User: The target is a DUF5721 family protein from Lachnospiraceae: MTSLTIADIKDFTGKLFLAEVFDNFLTTEAEFSTTFQVTLDGHLLEREKDCPDEYVRWKKIRPLAFQIIKGKQLPKSFHIVFKLAGENVPRTLQSMGVPFTEEDVAGLYLNIRYENHQIYCVTGCSLRTFSLDKSLEKEWDEVIKRFLRHHQIPFEEA

The starting design is an 84-residue minibinder: DDDDDFEDDFEALAEFWRDLLETIIREVRTDVFDDDEDGSIRIKVKDRDGNFSFELIATNTGGFFSYFYIANRADAPAEEIRFQ

A model of the two together, with the target as the first chain:
């Protein structure tokens, strides 16, 4: 688990709400606090039989999120919980070199928090069973840092 | 039919909140569901002071988009609206 402070808030929010950078993440939930508090539950309740996604992709809700926040400066706060899509987990695990398989991993998460005029990217991972091995957690932190660098998103580590 | 039900229950909402609800429904209908994609999504909105809120559930089943919402005002009973 790590917390990364985003250096360029305006650039990041453009990439988050107006570009495709985060579009392939599943969105478990999102909350926006403007003059209103808007909460989106990303859990897809009655999915197509051949659709494996348990949560809606950011691509699908990004236009709605933009409508919620547009026409004003940034909201007072927001929190978005991204989850790595299931089709990407095996390749990501292979690149990490950890002793875990797809069956061991309940989720790989990226939390975006805007509060107090700062944006934080907070990583998280969840195993289906208890383990003292922190390798998945540490390698996921590195995957997220590489992701941000690849998209030219500058950040400071906690 | 659905226009009558929508207008009757929507009159219990403040004009501002009705416009916000309609905007959210339009965006969900347009962007969240592909043509034949089955699913539901839940959206809750409330003001910071707790004077007004709504919870919307939008569903796409067999290519038919439907929704319902429950709206609450501090000075009025809760209202439930269903559309198909």
């Amino acid at each position: 688990m790590t917390s990364l402070t985003i250096a360029d808030i305006k650039d990041f929010t453009g990439k988050l709400f107006l570009a495709e950078v985060f579009d392939n993440f599943l969105t478990t939930e999102a909350e926006f606090s403007t003059t209103f508090q808007v909460t989106l539950d990303g859990h897809l309740l009655e999915r197509e039989k051949d659709c494996p996604d348990e949560y809606v992709r950011w691509k699908k809700i990004r236009p709605l999120a933009f409508q919620i926040i547009k026409g004003k400066q940034l909201p007072k706060s927001f929190h978005i919980v991204f989850k790595l899509a299931g089709e990407n987990v095996p390749r990501t695990l292979q690149s990490m070199g950890v002793p875990f398989t797809e069956e061991d991993v309940a989720g790989l998460y990226l939390n975006i928090r805007y509060e107090n005029h700062q944006i934080y990217c907070v990583t998280g991972c969840s195993l289906r069973t208890f383990s003292l091995d922190k390798s998945l957690e540490k390698e996921w932190d590195e995957v997220i840092k590489r992701f941000l660098r690849h998209h030219q998103i500058p950040f400071e580590e906690a | 039919d659905d226009d009558d039900d929508f207008e009757d229950d929507f009159e219990a909402l403040a004009e501002f909140w009705r416009d916000l609800l309609e905007t959210i429904i339009r965006e969900v209908r347009t962007d969240v569901f592909d043509d034949d994609e089955d699913g539901s999504i839940r959206i809750k909105v409330k003001d910071r002071d707790g004077n007004f809120s709504f919870e919307l559930i939008a569903t796409n089943t067999g290519g038919f988009f439907s929704y319902f919402y429950i709206a609450n005002r501090a000075d009025a009973p809760a209202e439930e609206i269903r559309f198909q």

How does it sit?

Advisor: The binder's first strand pairs backbone to backbone with target Q37, T39 and D41. Its first helix lays F16, W17 and L20 against target F36, then runs past target P63, L64 and Q67. Binder loop residues D34 and E37 form salt bridges with target K60. Every structure and binding effect here is computed, not measured.

User: What does mutating the binder with E27D, R42F and I43L do?

Advisor: Predicted binding is weaker. Originally, binder E27 touches target L64 and Q67, R42 forms a salt bridge with target D41, and I43 rests on target L40. This candidate cannot be placed reliably. Losing the charge pair may matter, but no mutation is isolated.

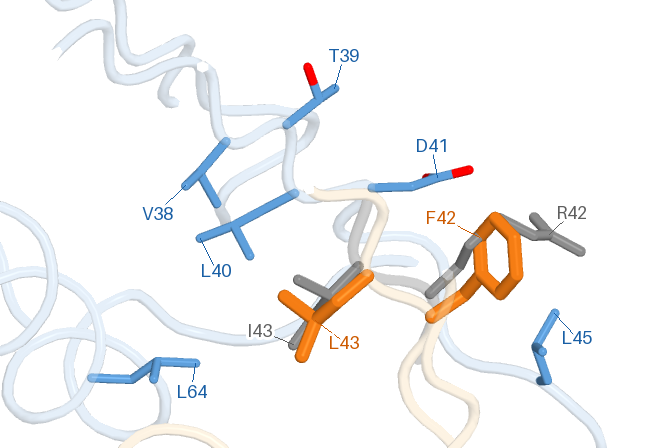
R42F and I43L near target V38 to D41, with old side chains gray, new ones orange and target residues blue. Dashes in these pictures mark polar contacts in a single prediction; the text goes by what most predictions agree on, which may be fewer bonds.

User: And D34K, D36N and R48Y?

Advisor: They are expected to hurt, and no dependable pose emerges. D34K puts a positive charge where an acid pairs with target K60, while R48Y removes the arginine that hydrogen-bonds to the backbone of target S33 and T34. Either could contribute. Binder D36 only grazes target E48.

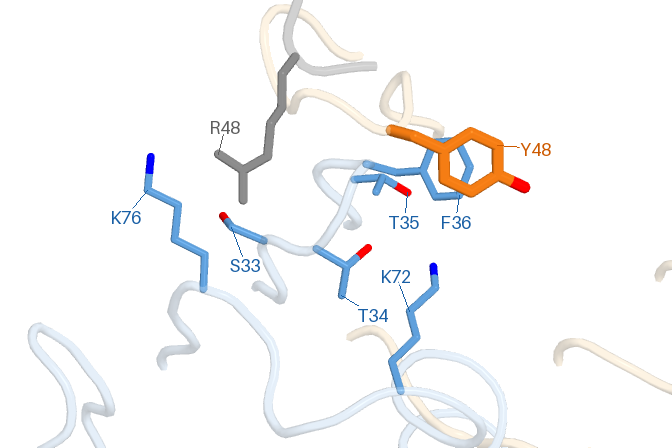
R48Y, overlaid on the baseline pose, near target S33 to F36 and K76.

User: What about I43E alone?

Advisor: Predicted binding is greatly reduced, with no clear placement. Isoleucine gives target L40 a hydrophobic partner, and burying a charged glutamate there is probably costly.

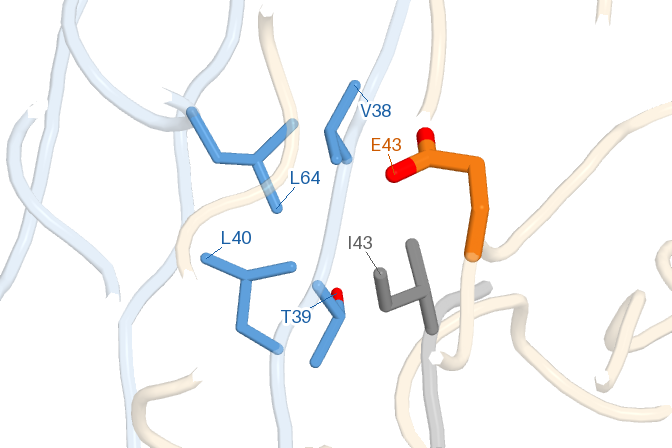
I43E, overlaid on the baseline pose, near target V38, L40 and L64.

User: How does W17A fare?

Advisor: Predicted binding is much stronger, and this candidate becomes the baseline. Alanine still touches target F36, binder L13 and V45 now reach that ring too, and binder F16 gains target T35. Removing the bulky tryptophan seems to let its neighbors close in.

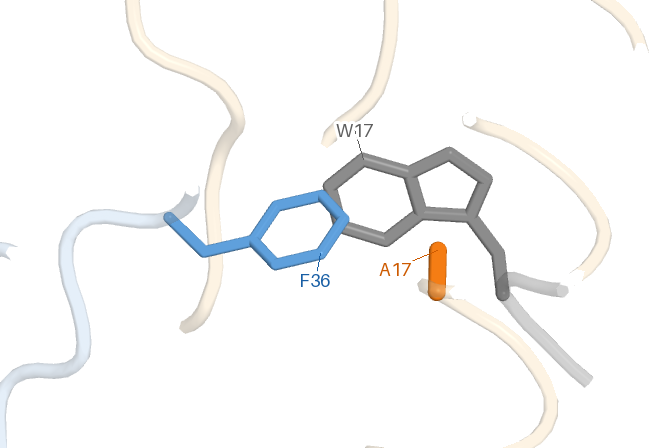
W17A beside target F36.

User: From there, what does D35L do?

Advisor: It is predicted to be very harmful. Binder D35 has no consistent target partner in the baseline, and the candidate's pose is uncertain, so the contacts do not explain this.

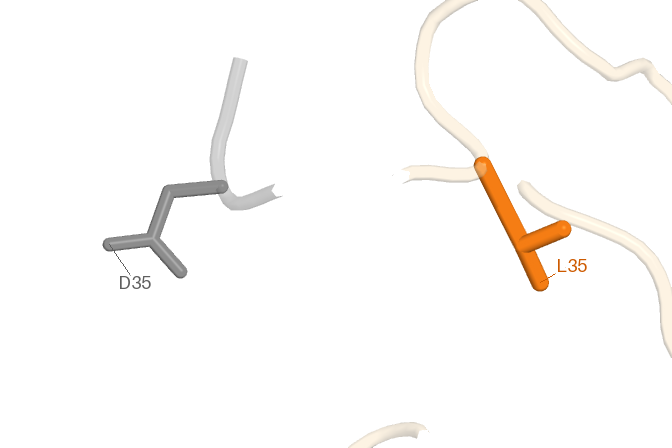
D35L, overlaid on the baseline pose, with no target residue close enough to show.

User: And D36P?

Advisor: Predicted binding is far weaker, with no reliable pose. Binder D36 has no lasting target contact to lose. Proline restricts the backbone and might distort this loop, though that is conjecture.

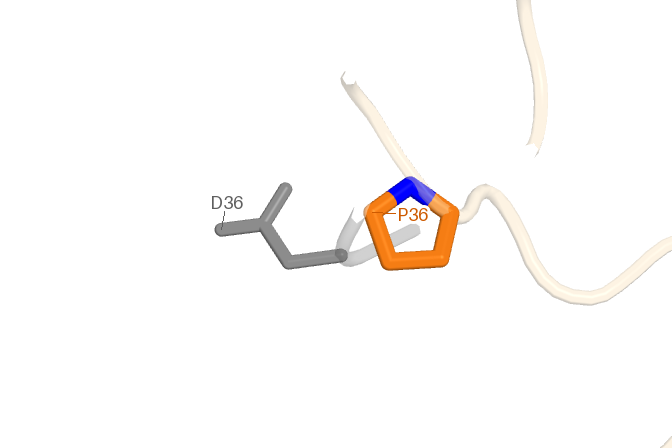
D36P, overlaid on the baseline pose, with no target residue within drawing range.

User: What happens with G39A and S40V?

Advisor: The pair is expected to hurt badly. At the start of the binder's first strand, S40 hydrogen-bonds to target E46 and the backbone of target L45. Valine keeps only packing against L45, and alanine loses glycine's faint contact with both. The binder shifts, and its A17 and L20 leave target F36. Glycine's small size or flexibility may be needed here.

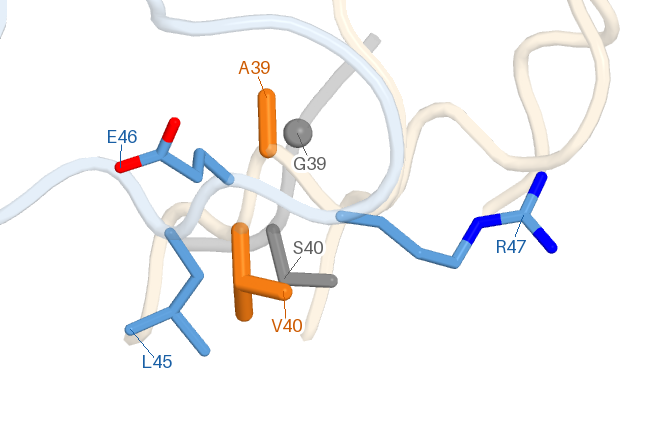
G39A and S40V near target L45, E46 and R47.

User: What about D36P with R48L?

Advisor: Predicted binding is sharply reduced, and the placement is unresolved. R48L removes an arginine that bonds to the backbone of target T34 and touches target K76. However, D36P is very harmful alone in the predictions, so this says little about leucine.

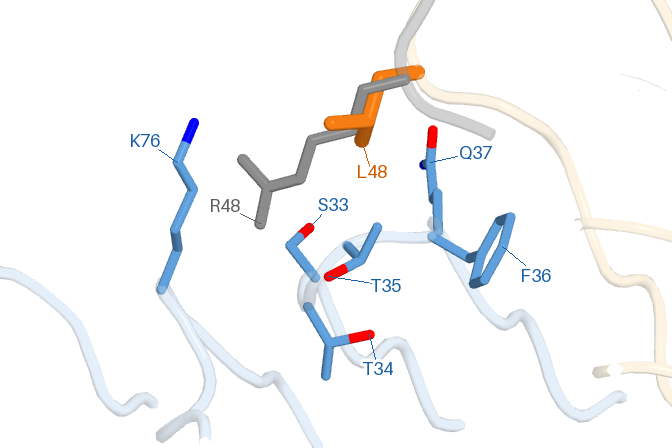
R48L near target S33 to Q37 and K76.

User: And A17F, G39E and K44Y?

Advisor: Together they are predicted to be harmful. Binder F17 still meets target F36, Y44 keeps the backbone bond to target T39, and E39 merely brushes target L44. Binder S40, though, loses its backbone bond to target L45. Replacing the neighboring glycine could be responsible, and renewed bulk at position 17 may add to the cost.

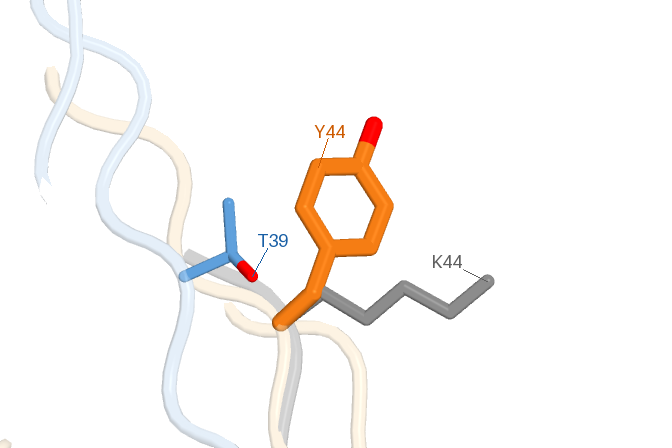
K44Y beside target T39.

User: How about F16Y, L20I and I43G?

Advisor: Predicted binding is much weaker, without a trustworthy pose. In the baseline, binder F16 and L20 lie against target F36. I43G deletes the side chain covering target L40, a plausible cause given I43E, although the helix mutations may contribute.

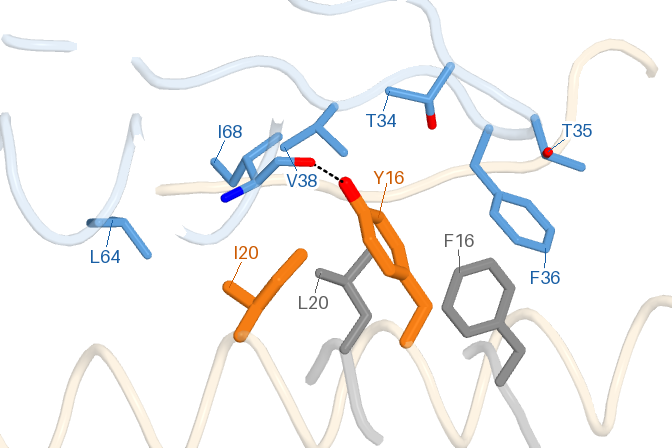
F16Y and L20I near target T35, F36, V38 and I68.

User: What do F16D, S40V and K46R do?

Advisor: Predicted binding is improved, making this the new baseline. Binder D16 still touches target F36 but no longer T35. Binder V40 keeps the backbone bond to target L45 and trades the hydrogen bond to target E46 for packing. Arginine meets target Q37 much as lysine does. No single mutation earns the credit, but S40V is tolerated here with glycine retained, which casts suspicion on G39A earlier.

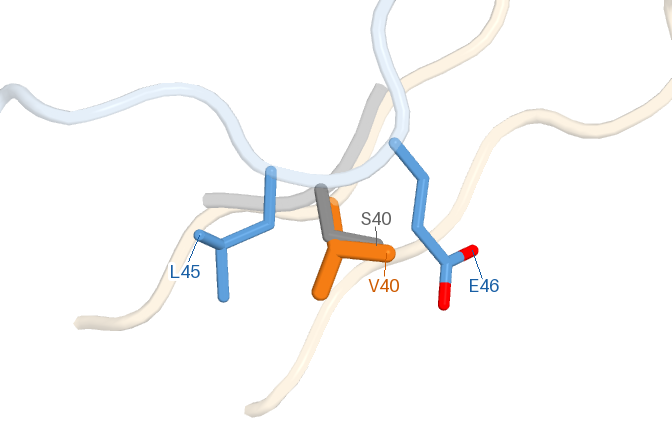
S40V beside target L45 and E46.

User: And R46A with R48L?

Advisor: They are expected to help, and both join the baseline. Binder A46 gives up packing against target Q37 but keeps the backbone bond. At binder position 48, a positive charge near target K76 gives way to a leucine nestled against target T35, F36, Q37 and K76. Less repulsion and more nonpolar contact are plausible reasons, though the alanine may contribute too.

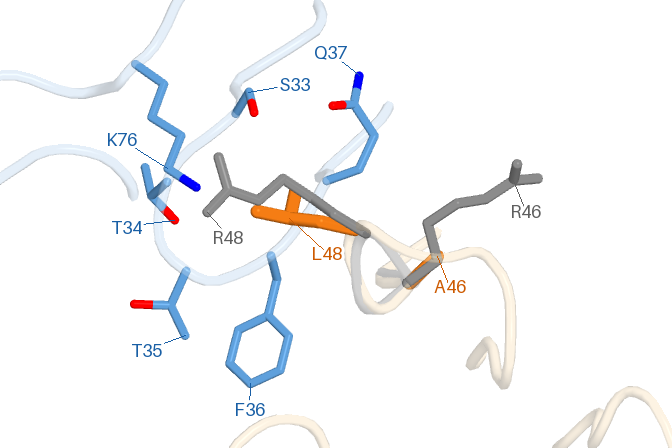
R46A and R48L near target T35, F36, Q37 and K76.

User: What about D31M and A46R?

Advisor: Predicted binding is greatly reduced. Binder position 31, in the helix, moves from target P63 to I61 and L64, and arginine adds a hydrogen bond to target Q37. Meanwhile binder D34 loses its salt bridge to target K60, and binder L48 loses target T35 and F36. These losses may outweigh the gains.

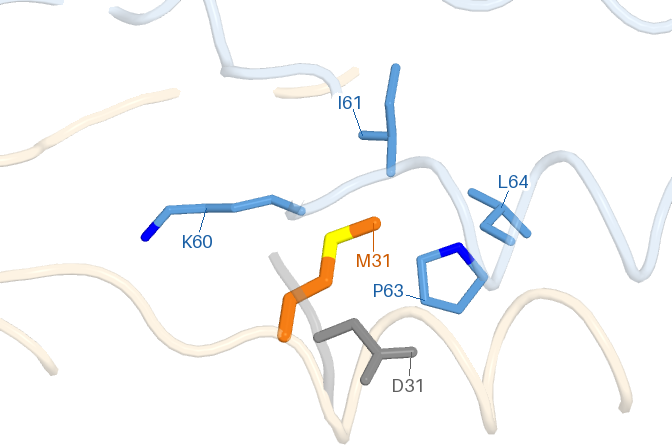
D31M near target K60, I61, P63 and L64.

User: How do I41F and A46R fare?

Advisor: They are predicted to be harmful. Binder I41, on the first strand, sits against target L44 and V56, whereas phenylalanine keeps V56 and swaps L44 for target I61. Arginine again adds a bond to target Q37. The ring may fit less well, but its effect cannot be separated from the arginine's.

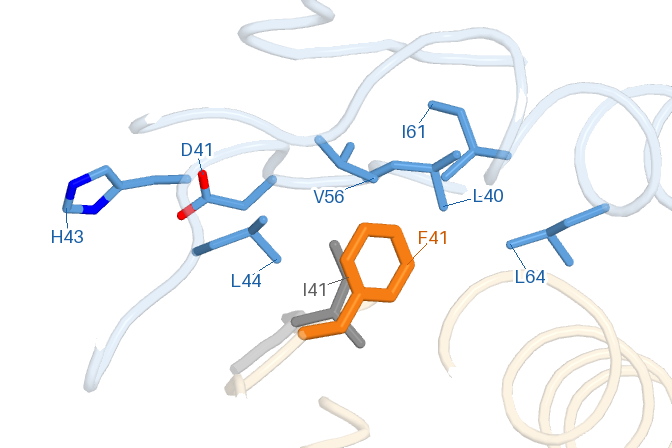
I41F near target L44, V56 and I61.

User: And A46R with R73D?

Advisor: Predicted binding is far weaker. Binder position 46 keeps its backbone bond to target Q37, and position 73, on the binder's third strand, has no persistent target contact before or after. The contacts leave this unexplained.

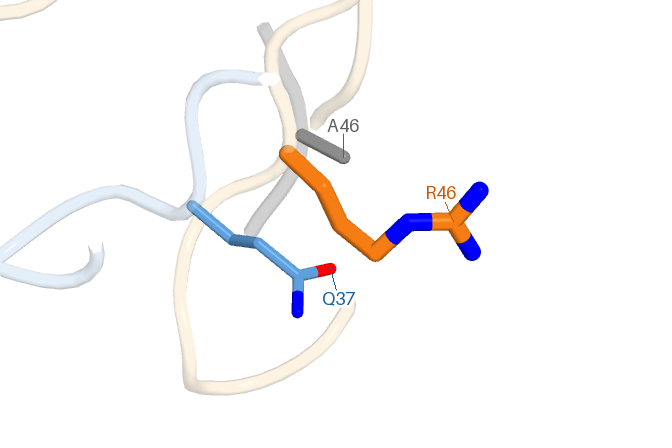
A46R beside target Q37.

User: Which design comes out best overall?

Advisor: The one carrying F16D, W17A, S40V, K46A and R48L relative to the start, with much stronger predicted binding and a confidently modelled interface: DDDDDFEDDFEALAEDARDLLETIIREVRTDVFDDDEDGVIRIKVADLDGNFSFELIATNTGGFFSYFYIANRADAPAEEIRFQ

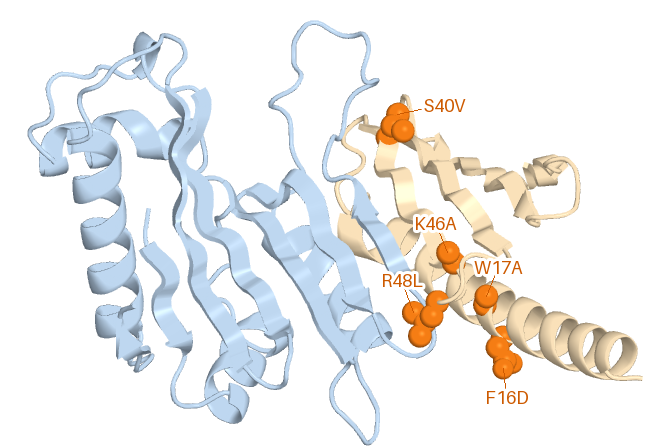
The final complex, with the target pale blue, the binder pale orange and side chains that differ from the start as orange spheres.

User: What does this target want from a binder?

Advisor: The predictions favor a strand whose positions 42, 44 and 46 pair with the backbone of target D41, T39 and Q37. Hydrophobic side chains alternate with them: binder I41 against target L44 and V56, I43 against target L40, and V45 against target F36 and V38.

Around target F36, they favor a small residue at binder position 17, the only gain traced to a single mutation, with binder L13, D16 and F52 alongside. Leucine at 48 with alanine at 46 also does well. Binder I24 and E27 cover target L64, D31 meets target P63, and the acidic D34 and D35 pair with target K60.

They disfavor glutamate at binder position 43, leucine at 35 and proline at 36. Replacing binder G39 or restoring arginine at 46 also looks risky, though that evidence comes only from combined mutations.